Designing an antibody Fv against a Panagrolaimus C6 domain-containing protein

How can a binder cover exposed aromatic rings while also satisfying the acids and amides around them, which lose water as an interface closes? That was the problem posed by this site on a C6 domain-containing protein from an unclassified Panagrolaimus. All structures and outcomes here are model predictions, so experiments might show different effects.

Target sequence: MAGPISMTGGCNTVTITCTAQTAGFDIYMDFDNGANNPDTNQMNPVAALLTCNAAGAWEYMSGIAMASYQITTISCFEYDPG

Starting antibody Fv: VH: DVQLQESGPSLVKPSQTLSLTCSVTGDSITRGIWSWIRKFPGNRLEYMGYVSLRGYTVYNPSLKSRISITRDTSKNQYYLDLNSVTTEDTATYYCANGHGRYWGQGTLVTVSA VL: DIVLTQSPATLSVTPGNSVSLSCRASQSVDSGLHWYQQKSHESPRLLIKFVSTLMSGIPSRFSGSGSGTDFTLSINSVETEDFGMYFCQQVYTQHYTFGGGTKLEIK

Predicted structure:
């Protein structure tokens, strides 16, 4: 589902990367069962950079919305883009 | 090969709902992302929105109060409903897959009293 | 919303010559940019995905380049079949947008 976690800096940041396993396929990524998604969510691979807050929850910073929001679930699906 | 075909009325009166169907063959709509795009007179394209392989939708914010995109996986079809149309909604409407590799032929919808 | 500005609006060219079409984004779209051709009475045709990946069946005289905010579609040795409208589209964000188009016409 989620790609490998990488740890950077003193406060944990995580890049969740989903990579299509089938040649020629792309990834569709969403957050919280479709309630949200990363700014870029349809290509191959798709990566989302998350930061932890002081409570240990993961947040996504949207450059488009200029806002952060907490997420709990990431889903990735590969699909044939044509 | 994936093929898409739009169907629906070519004339809609102002204030009514424009409803179109896209019939998809050659792949299951549960395995892709499916969109509606329109072309206005004057060659301006507008991305209207899509339904994802998970069945959730993303809409152009300028249309969000009026647009609904739904699908019926048993018929392998997805749909556009655009409410409260005006003459400014006159356009050629296309269905397409998410990255635009496959397009329907387009259907001209005229909104006129 | 990310605005894509295409220039020039119209480009007149003699067949056999080469041209470049510009697409500029109001903010970075990284590599999330596609190019389409649309001829009269036809549906749009995807030429290039993700800046530079030429779609199967598209002649090799088409190429794309750029990153971030500035992108170029190049056509080497334009043929008469190439005349028509060209659109860029950003797919970097979920609210996809199209450029206003460049009309390629015979000089």
């Amino acid at each position: 589902m989620a790609g490998p976690i990488s740890m950077t800096g003193g406060c944990n940041t995580v890049t969740i990367t989903c990579t299509a396993q089938t040649a020629g396929f792309d990834i569709y990524m969403d957050f919280d069962n479709g309630a949200n998604n990363p700014d870029t969510n349809q290509m191959n691979p798709v990566a989302a950079l998350l930061t932890c807050n002081a409570a240990g929850a993961w947040e996504y910073m949207s450059g488009i919305a200029m806002a952060s929001y907490q997420i709990t679930t990431i889903s990735c699906f590969e699909y044939d883009p044509g | 090969d994936v093929q898409l075909q739009e169907s629906g009325p070519s004339l809609v009166k102002p204030s009514q709902t424009l409803s179109l169907t896209c019939s998809v063959t050659g792949d299951s709509i549960t395995r892709g992302i499916w969109s509606w795009i329109r072309k206005f007179p004057g060659n301006r394209l507008e991305y209207m929105g899509y339904v994802s392989l998970r069945g959730y939708t993303v809409y152009n914010p300028s249309l969000k109060s009026r647009i609904s995109i739904t699908r019926d996986t048993s018929k392998n079809q997805y749909y556009l409903d655009l409410n409260s149309v005006t003459t400014e909604d006159t356009a050629t409407y296309y269905c397409a897959n998410g990255h635009g590799r496959y397009w329907g032929q387009g259907t001209l919808v005229t909104v006129s009293a | 919303d990310i605005v894509l500005t295409q220039s020039p609006a119209t480009l007149s060219v003699t067949p056999g010559n080469s041209v470049s079409l510009s697409c500029r984004a109001s903010q970075s779209v990284d590599s999330g940019l596609h190019w389409y051709q649309q001829k009269s009475h036809e549906s749009p045709r995807l030429l290039i995905k993700f800046v530079s990946t030429l779609m199967s069946g598209i002649p090799s005289r088409f190429s794309g380049s750029g990153s971030g905010t500035d992108f170029t579609l190049s056509i080497n040795s334009v043929e008469t079949e190439d005349f028509g409208m060209y659109f860029c589209q950003q797919v970097y964000t979920q609210h996809y947008t199209f450029g206003g188009g460049t009309k390629l016409e015979i000089k």

Binder residues carry H: for the heavy chain or L: for the light chain, and unprefixed residues belong to the target. Numbering runs sequentially along each chain.

The target's strands presented Tyr28, Phe77 and Tyr79 alongside Asp26, Asp30 and Ser75. Its loops added Asn33, Gln42, the stretch from Asp80 to Gly82 and several other residues. The starting heavy chain covered the aromatic patch and its borders, while the light chain met loop residues between Asn37 and Met43, plus Ile64. Each candidate was built on and compared with the working design, the best one found up to that point.

Candidate 1. H:S52T+H:L53F changed two neighbours in CDR-H2. H:Ser52 had rested against Tyr28, and H:Leu53 against Tyr28, Phe77 and Tyr79. As I read the prediction, the pair was a large loss for binding, and it was dropped. The variant could not be placed reliably on the target, so its contacts were unknown. Both substitutions added bulk and may have crowded the aromatic patch, but this candidate could not separate their effects.

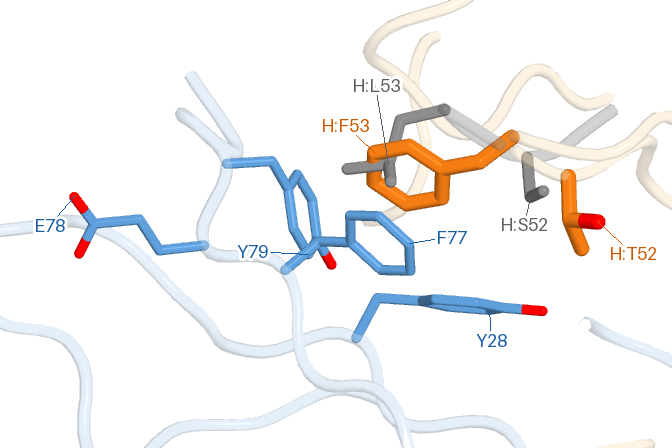
H:S52T+H:L53F near Tyr28, Phe77 and Tyr79, with old side chains in gray, new ones in orange and target residues in blue. Only one of the repeated predictions is pictured each time, with dashes for its possible hydrogen bonds; the discussion ignores those that don't recur across predictions.

Candidate 2. H:L53F alone put a ring in place of the leucine that touched all three aromatic residues. It was predicted to impair binding and was set aside. No dependable structure emerged, though a flat, rigid ring may fit this spot less well than a branched aliphatic chain. The loss was smaller than for the pair, suggesting that threonine had added a cost of its own there.

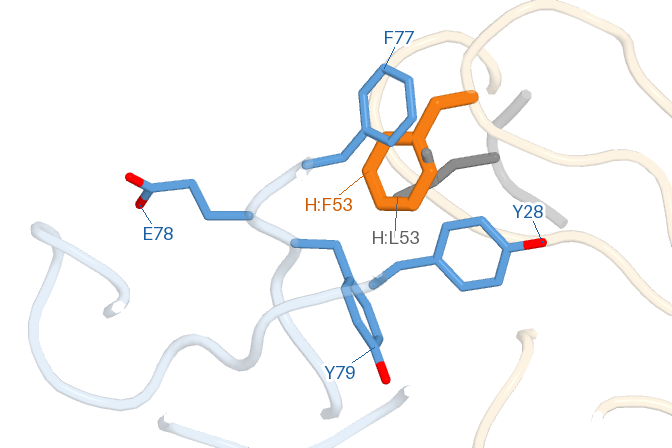
H:L53F beside the target's Tyr28, Phe77, Glu78 and Tyr79.

Candidate 3. H:S52A removed the hydroxyl from the serine lying against Tyr28. This was expected to weaken the complex greatly, so serine stayed. The binding geometry was left uncertain. Because alanine is smaller than serine, crowding was an unlikely cause; the hydroxyl may instead have supported the loop's shape or a polar interaction.

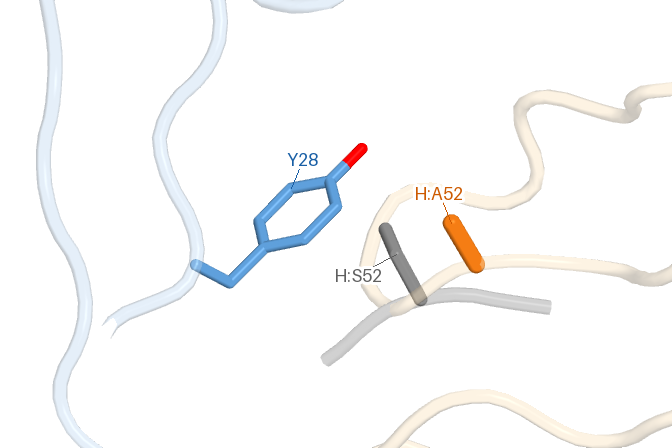
H:S52A next to the target's Tyr28.

Candidate 4. H:L53P replaced the leucine spanning Tyr28, Phe77 and Tyr79 with proline. Of the working design and this variant, the better predicted binder was the working design, which was retained. The variant's contacts could not be assigned with confidence. Proline restricts the backbone and has less reach than leucine, and either property could have spoiled the fit against the rings.

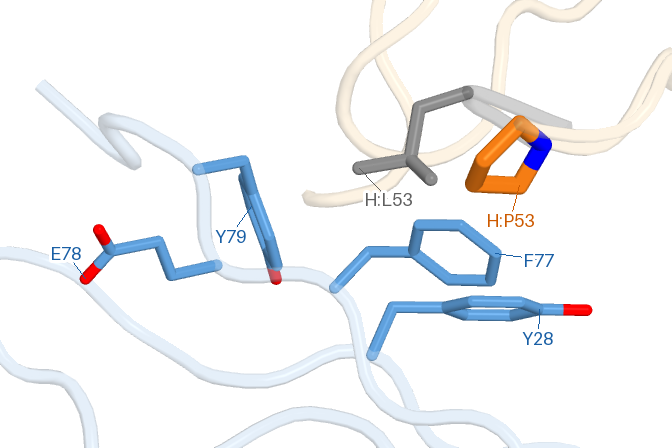
H:L53P with Tyr28, Phe77, Glu78 and Tyr79 of the target.

Candidate 5. H:S52M put a long, nonpolar side chain where serine had met Tyr28. By my reading, the computed result was a heavy loss for binding, and methionine was rejected. There was no trustworthy arrangement to inspect. Taken with alanine and threonine, the result suggested that this position needed both serine's small size and its polarity.

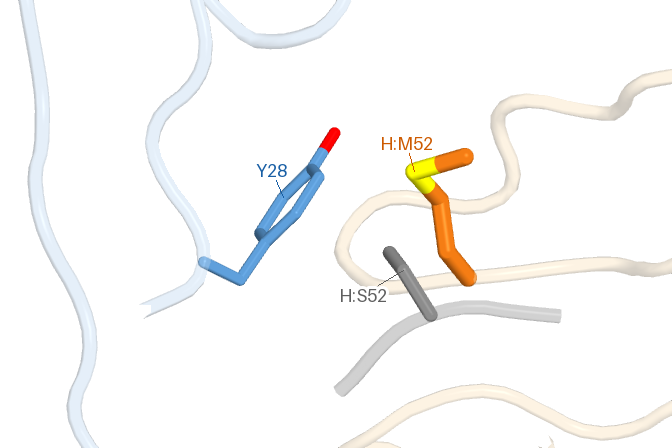
H:S52M alongside Tyr28 of the target.

Candidate 6. H:Y50Q exchanged a CDR-H2 tyrosine that had lain against Gln42 and hydrogen-bonded to it. The substitution merited a look because it improved predicted binding, and it entered the working design. H:Gln50 only grazed Gln42, while H:Arg54 gained a hydrogen bond to Asn33. Since direct contact had diminished, the benefit may have been indirect, with removal of the bulky ring letting the loop settle more comfortably.

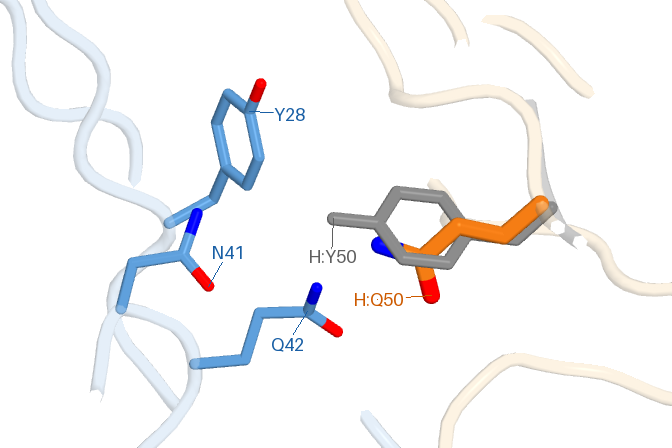
H:Y50Q near the target's Tyr28, Asn41 and Gln42.

Candidate 7. H:R54N+L:Y96E altered both chains. H:Arg54 had formed a salt bridge with Asp30, hydrogen-bonded to Asn33 and leaned on Asn33 and Phe77; L:Tyr96, in CDR-L3, had hydrogen-bonded to Gln42. The pair was expected to weaken the complex severely and was discarded. No reliable placement was found. Removing a positive charge and adding a negative one probably suited this acidic site poorly, although neither substitution could be blamed individually.

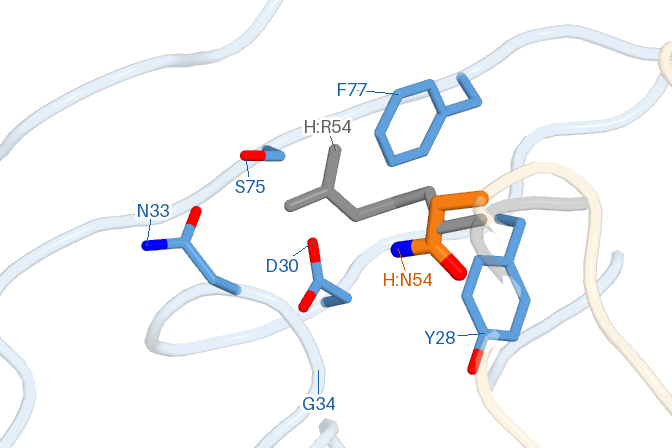
H:R54N among the target's Asp30, Asn33, Ser75 and Phe77.

Candidate 8. H:L53F was tried with H:Gln50 now present, replacing a leucine that still touched Tyr28, Phe77 and Tyr79. Between the variant and the working design, the prediction favored the working design, so leucine remained. The phenylalanine met Tyr28 and Phe77 but missed Tyr79. Elsewhere, H:Arg54 gained a hydrogen bond to the Asn33 backbone, and H:His99 gained contact with Tyr79 and Pro81. These additions apparently did not offset a poorer fit at H:53.

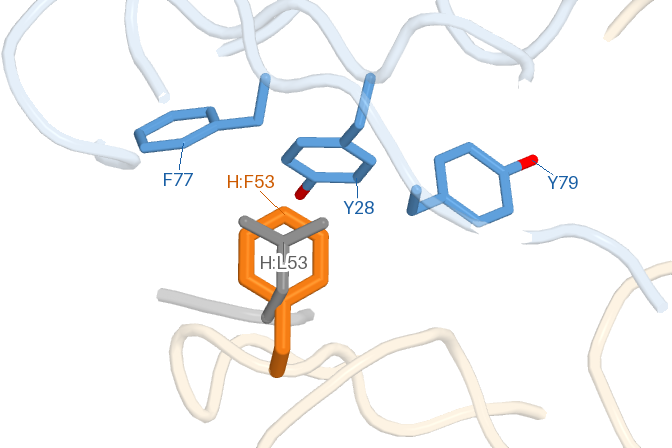
H:L53F facing the target's Tyr28, Phe77 and Tyr79.

Candidate 9. H:H99Y enlarged a CDR-H3 histidine that had touched Gln42 and hydrogen-bonded to its backbone and to Tyr79. I took the modelled outcome as a loss for binding, and histidine was kept. The tyrosine traded those contacts for a hydrogen bond to Asp26. L:Lys49 gained a salt bridge with Asp26 and H:Arg101 reached Pro81, but H:Leu53 lost Tyr79. Histidine's compact ring, with its two nitrogens, was probably better at linking neighbouring polar groups.

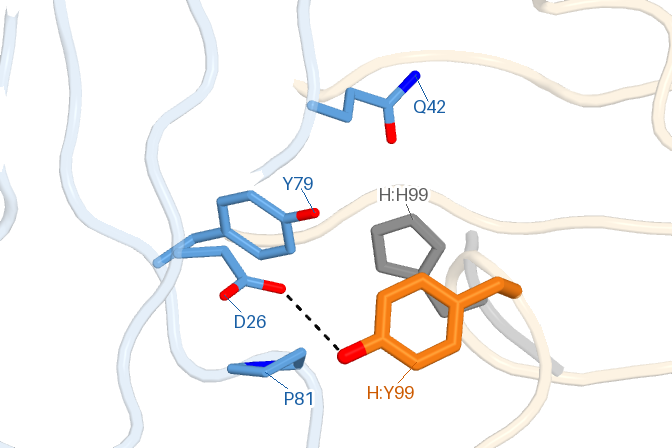
H:H99Y amid Asp26, Gln42, Tyr79 and Pro81 of the target.

Candidate 10. H:R54Y placed a neutral aromatic residue where arginine had paired with Asp30, hydrogen-bonded to Asn33 and lain along Asn33 and Phe77. It stood out for sharply impairing predicted binding and was not adopted. The modelled complex was too uncertain to give contacts. Tyrosine could in principle cover Phe77 but could not form the salt bridge, pointing to a need for arginine's charge and flexible reach.

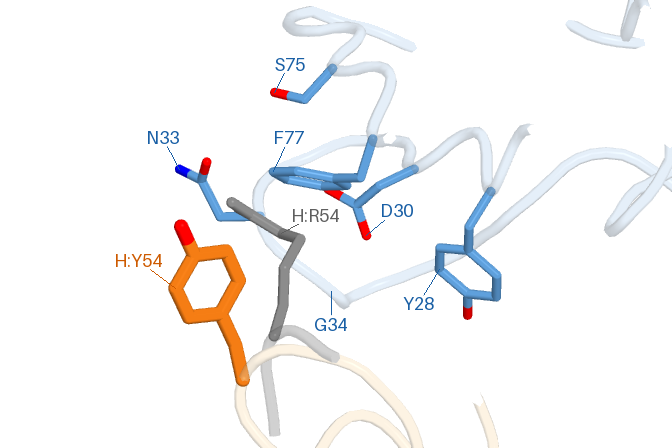
H:R54Y with the target's Asp30, Asn33, Ser75 and Phe77.

Candidate 11. H:G32N added a side chain to a CDR-H1 glycine that had made no consistent contact with the target. It was expected to strengthen the complex and joined H:Y50Q in the working design. H:Asn32 settled against Tyr79 and hydrogen-bonded to the Asp80 backbone. H:Arg54 also gained a bond to the Asn33 backbone, while H:Leu53 lost Phe77. The likely benefit was that a short amide engaged both a ring and a backbone group from a previously idle position.

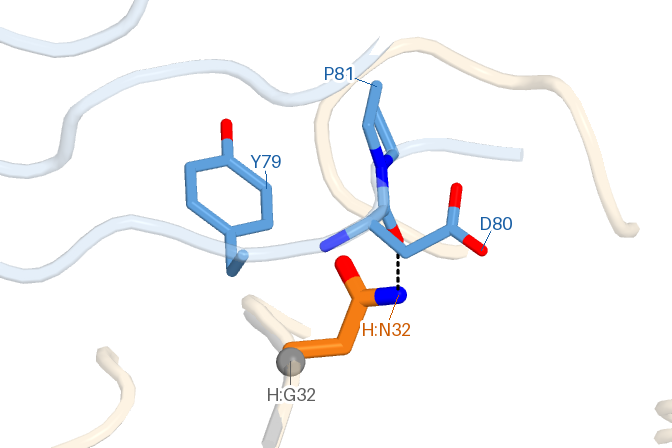
H:G32N beside the target's Tyr79, Asp80 and Pro81.

Candidate 12. H:L53F+L:M55L changed the leucine now touching Tyr28 and Tyr79, together with a CDR-L2 methionine that only brushed Gly82. Of the two designs, the working design was the better predicted binder and stayed in place. H:Phe53 reached all three aromatic residues, while L:Leu55 had no lasting target contact. H:Arg54 gained a hydrogen bond to Ser75 but lost its bond to the Asn33 backbone; H:Asn32 lost Tyr79, and H:His99 lost its bond to the Gln42 backbone. The ring may have displaced its neighbours, though the light-chain substitution could also have contributed.

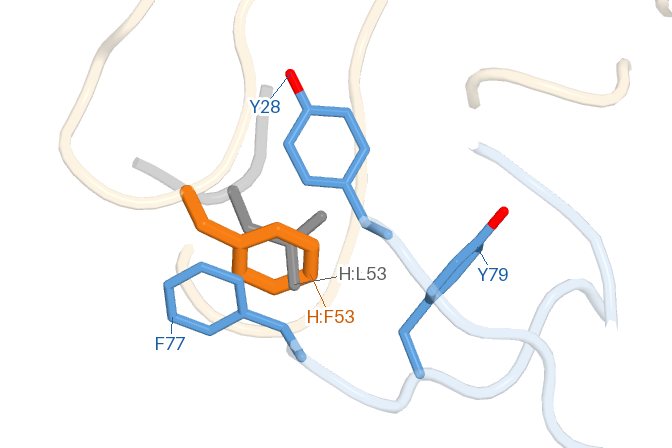
H:L53F near Tyr28, Phe77 and Tyr79 of the target.

Candidate 13. H:S52A+H:L53I replaced a serine that by now both touched and hydrogen-bonded to Tyr28, and the leucine resting on Tyr28 and Tyr79. The way I saw it, the pair was a predicted loss for binding, and neither substitution was kept. Alanine and isoleucine preserved the packing partners, but the hydrogen bond to Tyr28 disappeared, and H:Arg54 exchanged its Asn33 backbone bond for one to Ser75. The missing hydroxyl was a plausible cause, given candidate 3, but isoleucine was never tested alone.

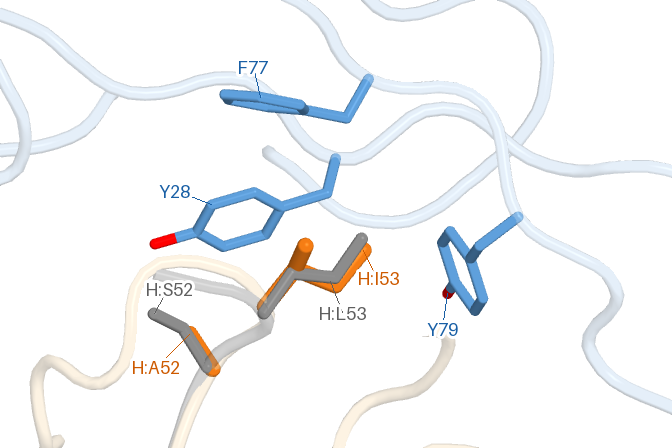
H:S52A+H:L53I beside the target's Tyr28, Phe77 and Tyr79.

Candidate 14. L:Y92S shortened a CDR-L3 tyrosine that had hydrogen-bonded to Thr40 through its own backbone. The result was instructive because predicted binding hardly moved, and the working design was left as it was. L:Ser92 touched Ile64 instead, and L:Gln94 lost its backbone-to-backbone bond with Asp39. Either these shifts balanced out or the tyrosine ring had contributed little.

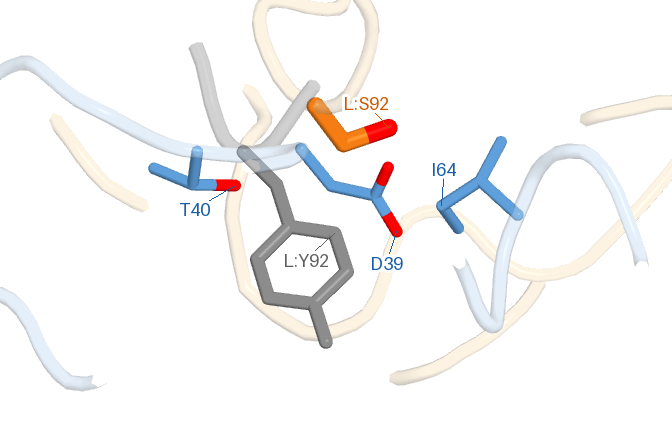
L:Y92S with the target's Asp39, Thr40 and Ile64.

Candidate 15. H:R54H replaced the arginine that contacted Tyr28, Asp30, Asn33 and Phe77, with a salt bridge to Asp30 and a hydrogen bond to the Asn33 backbone. It was expected to weaken the complex, so arginine stayed. Histidine hydrogen-bonded to Asp30 and still touched Asn33 and Phe77. However, H:Asn32 and H:Leu53 both lost Tyr79, and H:Ser52 lost its bond to Tyr28. A shorter, mostly neutral side chain seemed able to do only part of arginine's job.

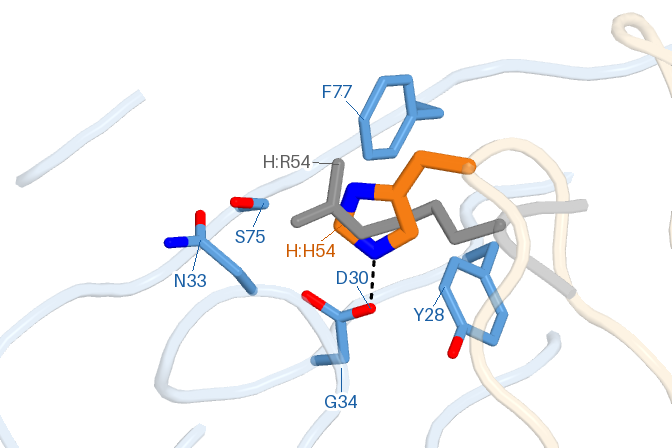
H:R54H among Tyr28, Asp30, Asn33 and Phe77 of the target.

Candidate 16. H:Y56H+H:R101S altered two heavy-chain loops. H:Tyr56 in CDR-H2 had hydrogen-bonded to the Asn33 backbone and covered Gly34, while H:Arg101 in CDR-H3 had rested on Gly82. Of the working design and the variant, the better predicted binder was the variant, so both substitutions were carried forward. H:His56 kept the tyrosine's contacts, and H:Ser101 kept Gly82 while adding a hydrogen bond to the Pro81 backbone. H:His99 shifted its packing from Gln42 to Pro81, L:Tyr96 closed against Gln42, and L:Thr93 bonded to the Asp39 backbone, although H:Ser52 lost its bond to Tyr28. Smaller polar side chains may have fitted the target's loops more closely, but the credit could not be divided between them.

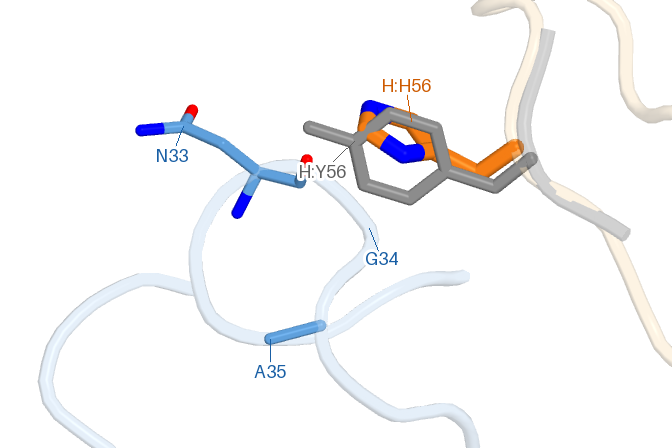
H:Y56H next to the target's Asn33, Gly34 and Ala35.

Candidate 17. H:L53F was applied to the updated working design, where leucine lay against Tyr28 and Tyr79. I read the prediction as a loss for binding, and leucine was retained. Phenylalanine added contact with Phe77, H:Ser52 regained its bond to Tyr28, and H:His99 regained packing against Gln42 as L:Tyr96 lost it. These contacts did not explain the decline, although it matched every earlier test of this substitution.

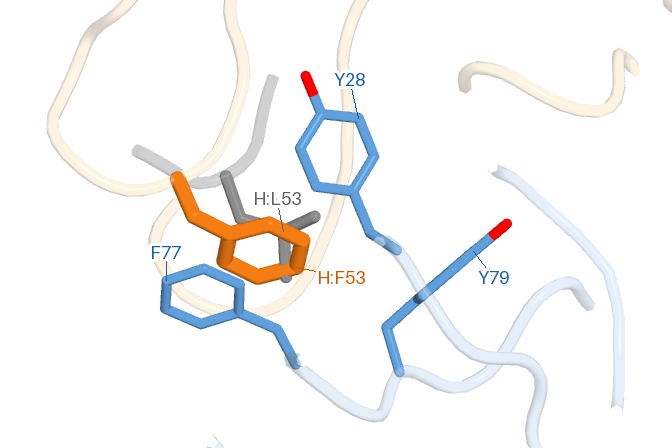
H:L53F alongside the target's Tyr28, Phe77 and Tyr79.

The best design overall carried H:G32N+H:Y50Q+H:Y56H+H:R101S with an unchanged light chain. It was predicted to bind far better than the starting Fv, and its interface was modelled with confidence.

Final antibody Fv: VH: DVQLQESGPSLVKPSQTLSLTCSVTGDSITRNIWSWIRKFPGNRLEYMGQVSLRGHTVYNPSLKSRISITRDTSKNQYYLDLNSVTTEDTATYYCANGHGSYWGQGTLVTVSA VL: DIVLTQSPATLSVTPGNSVSLSCRASQSVDSGLHWYQQKSHESPRLLIKFVSTLMSGIPSRFSGSGSGTDFTLSINSVETEDFGMYFCQQVYTQHYTFGGGTKLEIK

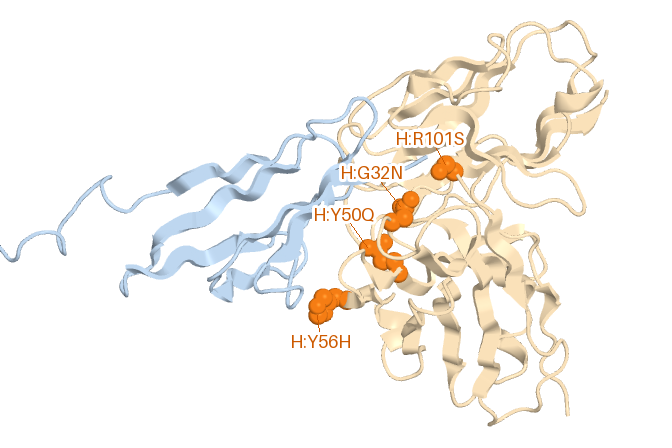
The whole final complex, with the target in pale blue, the binder in pale orange and the side chains that differ from the start as orange spheres.

At the aromatic patch, the predictions favored a closely fitted CDR-H2. That meant a small hydroxyl-bearing serine at H:52 against Tyr28, an aliphatic leucine at H:53 across Tyr28 and Tyr79, and a long, positive arginine at H:54 pairing with Asp30 while lying along Phe77. In CDR-H3 they preferred histidine to tyrosine at H:99, where the final model had it hydrogen-bonding to Asp26, Tyr79 and the Gln42 backbone. H:Ile33 also covered the two tyrosines and L:Tyr96 engaged Gln42, though neither was tested on its own.

Around that core, the predictions favored modestly sized polar side chains: asparagine at H:32 for the Asp80 backbone, glutamine at H:50, which bonded to Gln42 in the final model, and, as a pair, histidine at H:56 and serine at H:101 for the Asn33 and Pro81 backbones. L:92 tolerated either tyrosine or serine. The changes to avoid, by these predictions, were removing the hydroxyl or adding bulk at H:52, placing phenylalanine or proline at H:53, enlarging H:99 to tyrosine, and giving up the positive charge opposite Asp30.